Client: My target is bacterial phosphoheptose isomerase: MKIYVDIDGTICHTVHDEGQWNYKECTPMMDRIAYINKLYDQGHTIVYWTARGSSTPDNKERIARLTEMTKNHLKEWGAKHHDLSVGEKPDYDLYIDDKSINCNSFFMAINKIDSEDKAGTPS

My starting minibinder, 82 residues long, is: QTEQRYINGGLAALARRYHHGRLDTRDEAQMRAIARAGIERFQAENPGSKLKVMDDPAEADRVISQTVEVAHIVIRTHRAAQ

This is the structural model for those sequences.
Amino acid sequence: MKIYVDIDGTICHTVHDEGQWNYKECTPMMDRIAYINKLYDQGHTIVYWTARGSSTPDNKERIARLTEMTKNHLKEWGAKHHDLSVGEKPDYDLYIDDKSINCNSFFMAINKIDSEDKAGTPS
Amino acid sequence: QTEQRYINGGLAALARRYHHGRLDTRDEAQMRAIARAGIERFQAENPGSKLKVMDDPAEADRVISQTVEVAHIVIRTHRAAQ
């Protein structure tokens, strides 16, 4: 599968100051990152696709700094991926698509499938 | 999103059936019935909710259909991670 994964609010908690994202202040969701890594390890294509830098599409210096910062975050968190897209994701309020899912619903359902998978657990 | 909480109720029911090996993902009628039961359970357990999805047959049908579509994505992804 080819899987696109958002970053802020999806695999990390990112600080939001006065309506602005503070990308320097983010805490990883290691359980979610570990699950995406399982998909990577099974040979699926993982692309992190972030709206970081999309508010300033003509500021190539800022996009380059945010790309480097984002690469460092993913490296620090051990988030395996084939590609990273910074500054190209549209700044939308709502995305309606047949191949999209809300991240909180997705990981809730995955966790219910996995958490009831204890060895010897009676039904 | 109050509607999202209803979808999550149906997803939880489908995920539980899948976990126990009691879900045939090719049987759309079964998937819809399980989703409906999970959504009905959520509404019954949340009487303070202002949104009553199951009180409107058209809204119930739409939310059930959306829940099943999302469940197919989740299950396909989970299979791909195994």

Where do they meet?

Consultant: Binder helix 1 lies along a target helix carrying S105, M108, K112 and I113. Binder helix 3 covers a largely hydrophobic target patch that includes Y35, L39, F106 and I110. The structures are predicted and every binding verdict is computed from them, so nothing here is measured. Each design is compared with the parent sequence, meaning the best one so far.

Client: Does the binder mutation Y18A favour binding or disfavour it?

Consultant: It is predicted to disfavour it. Y18, in helix 1, rests against target I113, and with alanine the binder has no reliable placement. The ring probably supplies hydrophobic cover that a methyl group cannot.

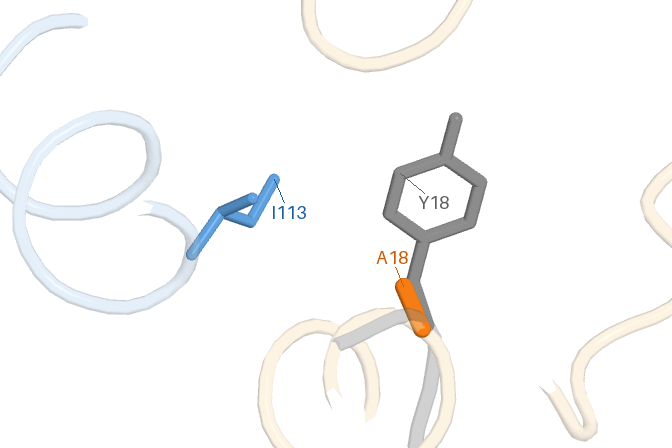
Y18A beside target I113, with the old side chain gray, the new one orange and target residues blue. These views use one predicted model apiece and draw its polar contacts as dashes; the text follows the consensus of the predictions, so the two can differ.

Client: Would H19K count as an affinity-maturing mutation?

Consultant: Yes, predicted affinity rises greatly. In helix 1, H19 touches target I113 and E116 and hydrogen-bonds to the I113 backbone. Lysine still touches I113, but hydrogen-bonds to the backbone and side chain of target S115 and forms a salt bridge with target D117. Its reach and charge seem to suit this acidic loop. Elsewhere, binder L11 gains contact with target S105 and A109, while binder V74 loses target I110. H19K enters the parent sequence.

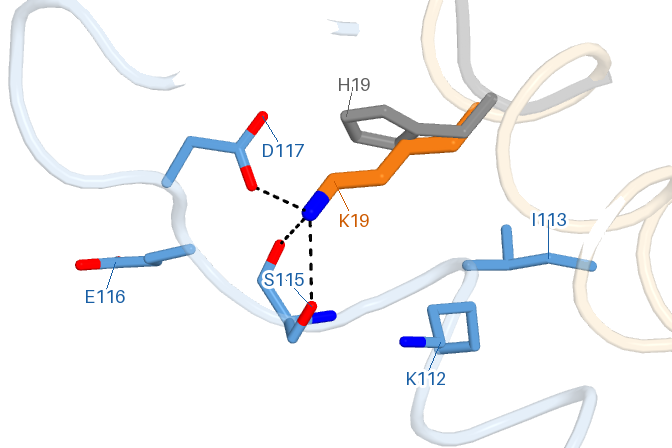
H19K with target I113, S115, E116 and D117.

Client: If the N8Y design were made, would it lose grip on the target?

Consultant: Yes, its grip is expected to loosen sharply. N8, in helix 1, hydrogen-bonds to target S105 and lies against M108. Tyrosine yields no convincing complex, perhaps because the ring is too bulky there.

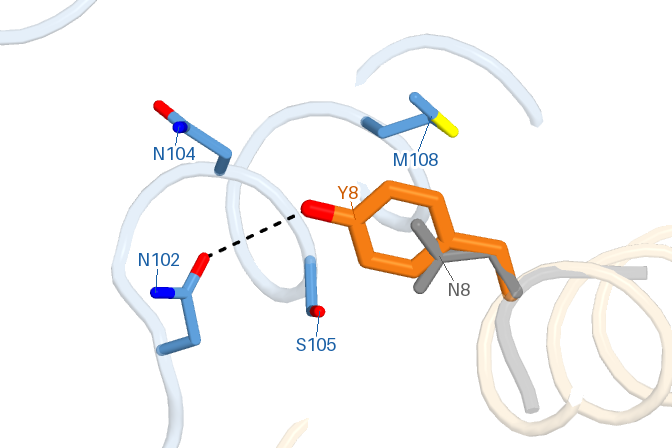
N8Y with target N102, N104, S105 and M108.

Client: True or false: Q4N makes this a weaker binder.

Consultant: False; predicted binding barely shifts. Q4, early in helix 1, hydrogen-bonds to target S105, which the shorter asparagine only grazes. That bond appears to matter little. The parent sequence keeps Q4.

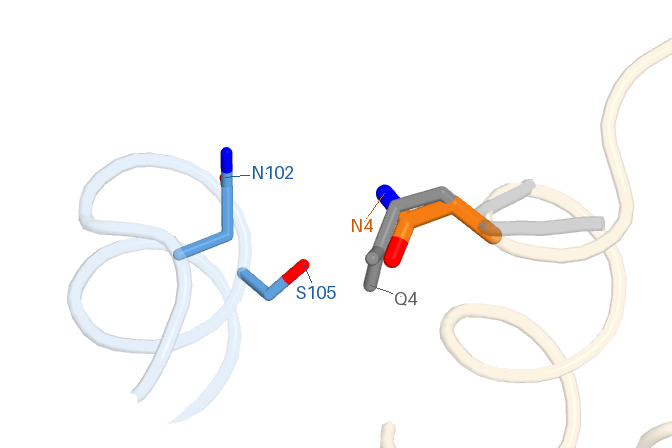
Q4N near target N102 and S105.

Client: Does R22L damage the interface?

Consultant: No, binding is predicted to hold. Neither residue makes lasting target contact from this binder loop, which may explain the indifference. R22 stays.

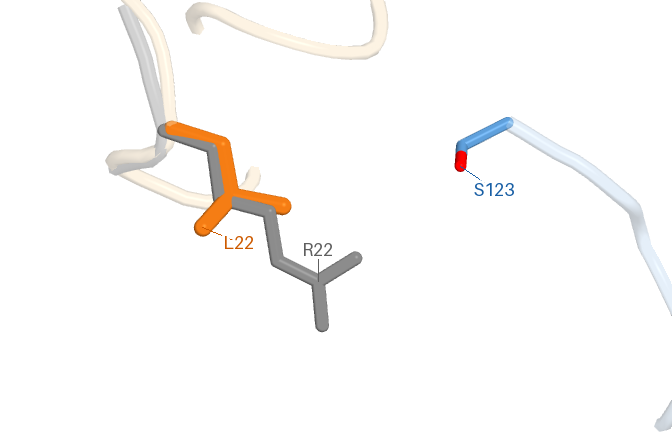
R22L shown with target S123.

Client: How does H78F compare with the parent sequence in affinity?

Consultant: It falls far short in the prediction. H78, in helix 3, sits against target I110 and I113 and hydrogen-bonds to D114. With phenylalanine, no dependable binding mode emerges. The larger, nonpolar ring cannot make that bond, a plausible cause.

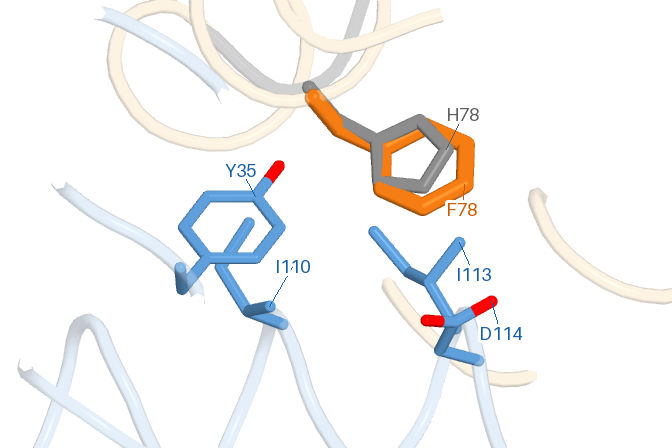
H78F among target Y35, I110, I113 and D114.

Client: Does R76I/A81M favour binding or disfavour it?

Consultant: It strongly disfavours it, as modelled. In helix 3, R76 only brushes target M1, while A81 nestles against target Y35, K38 and L39. The double mutant cannot be placed with confidence. Methionine may overfill the space around alanine, but neither mutation is assessed alone.

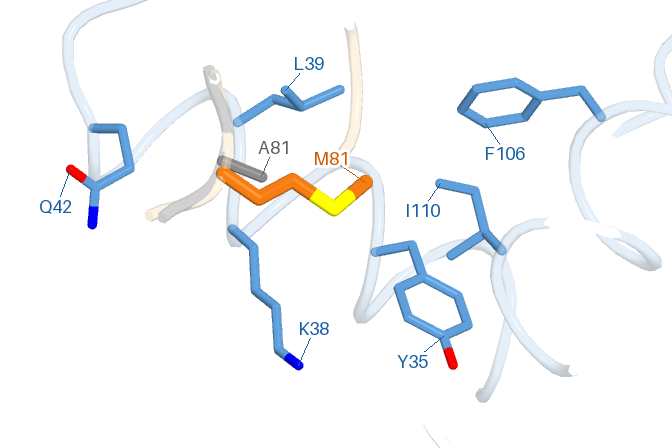
A81M among target Y35, K38, L39 and Q42.

Client: Would R16Q/Q82H mature affinity?

Consultant: No, computed affinity stays about flat. In helix 1, R16 skims target K112 and P122, whereas glutamine settles against K112. At the binder's tail, Q82 grazes target K38 and Q42, and histidine is similarly tentative with target Y35, K38 and D114. Neither mutation is carried forward.

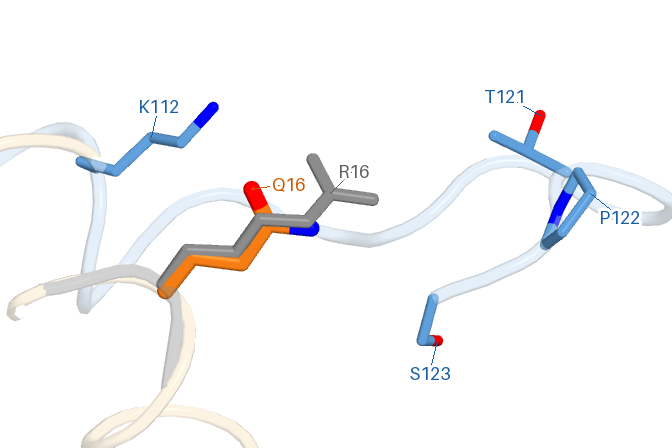
R16Q near target K112 and P122.

Client: Would an A12L design lose grip?

Consultant: No, its grip is predicted to tighten. A12, in helix 1, contacts target M108. Leucine reaches both M108 and K112, and binder R16 now leans on that lysine too. The larger side chain probably buries more nonpolar surface. A12L joins H19K in the parent sequence.

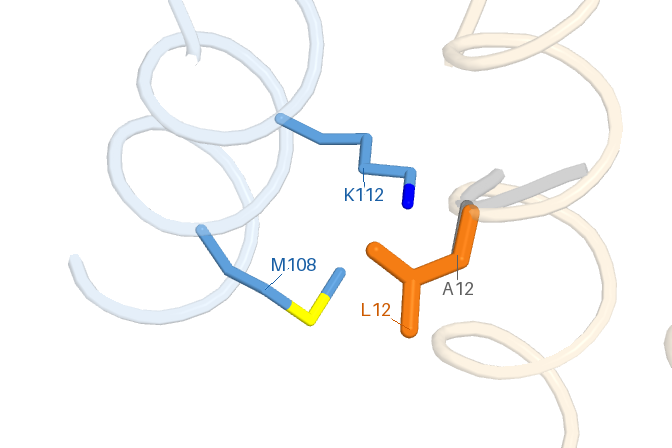
A12L beside target M108 and K112.

Client: True or false: L12P/Y18L weakens binding.

Consultant: True, predicted binding becomes much weaker. L12 contacts target M108 and K112, and Y18 covers target I113, but the mutant has no trustworthy docked position. Proline may disrupt helix 1, and losing the ring may also hurt; their shares cannot be separated.

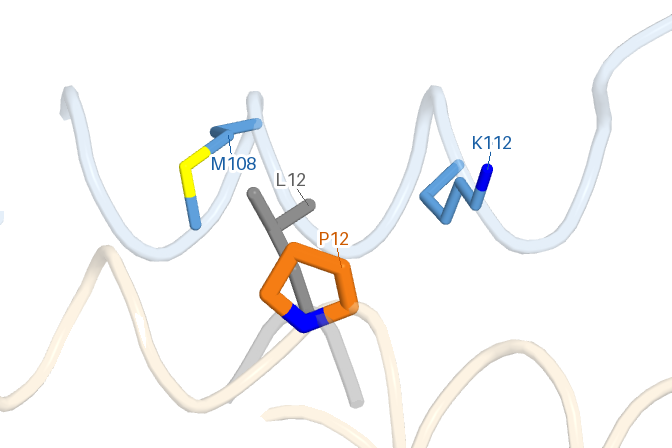
L12P beside target M108 and K112.

Client: Can you tell me whether N8L damages the interface?

Consultant: Yes, modelled binding suffers. Leucine still touches target S105 and M108 but lacks asparagine's hydrogen bond to S105. Binder Q4 also loses its bond to that serine, and binder L11 loses target M108. Together with N8Y, this suggests a preference for a small polar side chain.

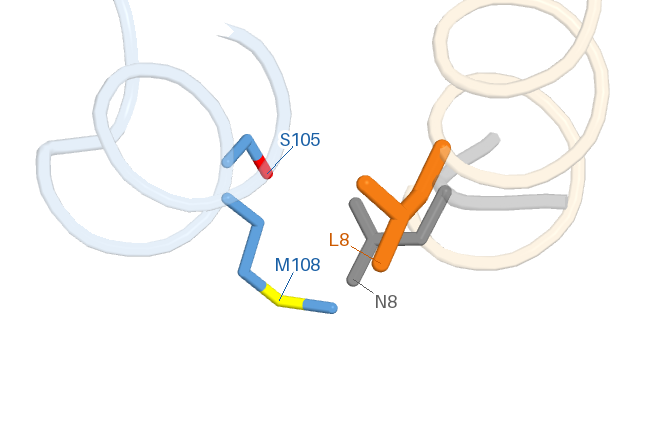
N8L beside target S105 and M108.

Client: How does the affinity of L12K compare with that of the parent sequence?

Consultant: It is predicted to fall short. Lysine retains leucine's contact with target M108 but gives up target K112, possibly because the two positive charges repel.

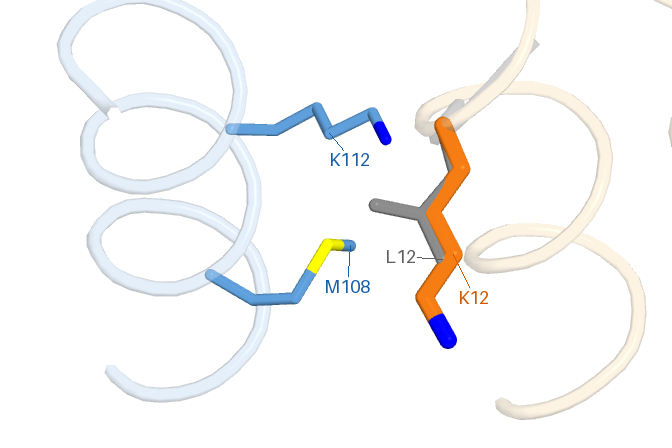
L12K with target M108 and K112.

Client: Is L11P favourable or unfavourable for binding?

Consultant: Highly unfavourable, by prediction. L11 lies against target S105, M108 and A109, and proline leaves the binder's placement uncertain. Lacking a backbone amide hydrogen, it probably distorts helix 1.

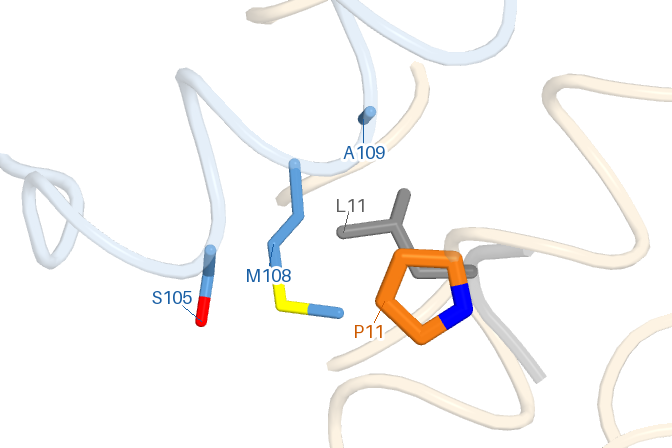
L11P with target S105, M108 and A109.

Client: Would L11I be considered affinity-maturing?

Consultant: No, it erodes predicted affinity. Isoleucine keeps target M108 but loses S105 and A109. It branches closer to the backbone than leucine, so shape seems to matter here as well as hydrophobicity.

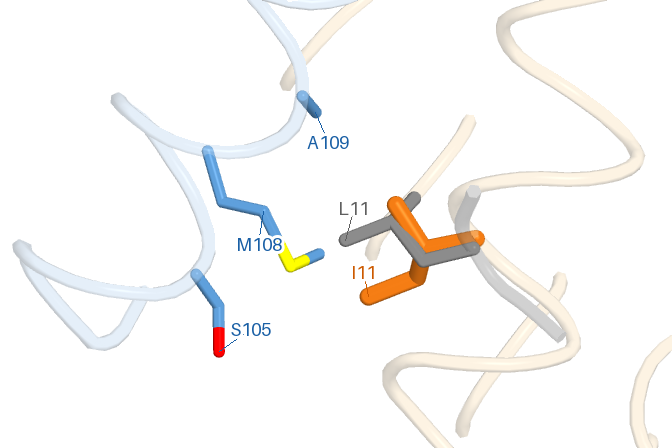
L11I with target S105, M108 and A109.

Client: Would T77Y loosen the binder's grip?

Consultant: Yes, the expected loss is large. T77, in helix 3, fits against target L39 and F106. Tyrosine gives no credible bound arrangement, which suggests too little room for its ring.

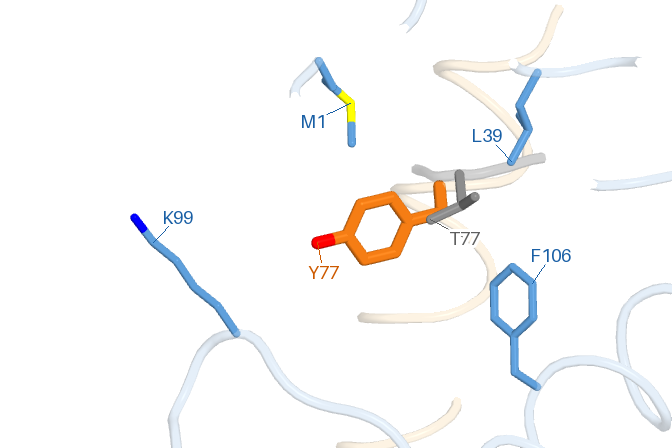
T77Y among target M1, L39, K99 and F106.

Client: True or false: R16D/E69R makes a weaker binder.

Consultant: False, it is predicted to bind more strongly. R16 rests on target K112, a like charge, whereas aspartate keeps the contact and adds a salt bridge. In helix 3, E69 has no persistent partner, and arginine just reaches target D98. Binder I73 and R76 also gain packing against target K99 and M1, respectively. Better charge matching is a plausible reason, though neither mutation can take sole credit. Both are kept.

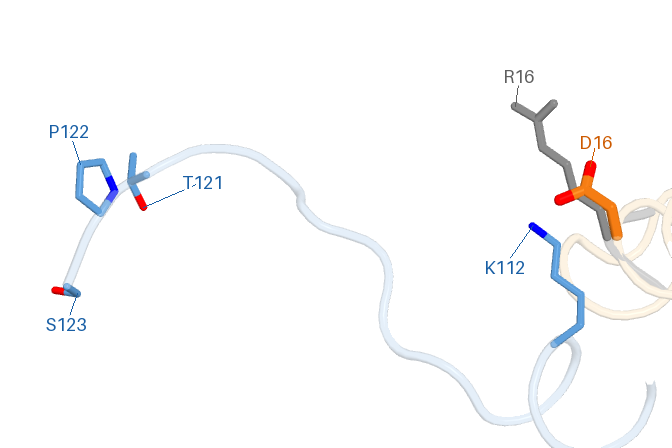
R16D near target K112 and P122.

Client: Which design is best overall?

Consultant: The one carrying A12L/R16D/H19K/E69R, which has a confidently modelled interface and is predicted to bind far better than the start: QTEQRYINGGLLALADRYKHGRLDTRDEAQMRAIARAGIERFQAENPGSKLKVMDDPAEADRVISQTVRVAHIVIRTHRAAQ

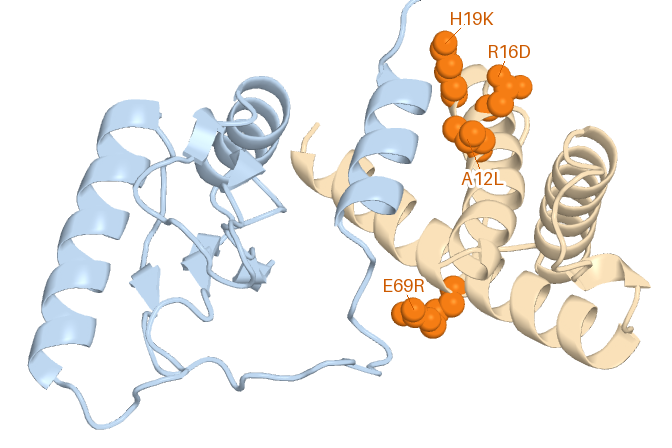
The final complex, with the target pale blue, the binder pale orange and side chains that differ from the start as orange spheres.

Client: What does this target want from a binder?

Consultant: On binder helix 1, the predictions favour a small hydrogen-bonding residue, N8, facing target S105, leucines at 11 and 12 around target M108, and the ring of Y18 over target I113. Lysine at 19, reaching target S115 and D117, gives the largest predicted gain. Aspartate at 16, opposite target K112, is favoured at least when paired with arginine at 69.

On binder helix 3, they favour compact T77 against target L39 and F106, and H78, which combines packing with a hydrogen bond to target D114. Binder position 81 is probably best kept small, although that evidence comes from a double mutation. Binder positions 4, 22 and 82 appear to tolerate the replacements considered.

The predictions argue against proline within helix 1, bulky rings at 8 or 77, nonpolar replacements at 8 or 78, isoleucine at 11, lysine at 12 and trimming Y18 to alanine.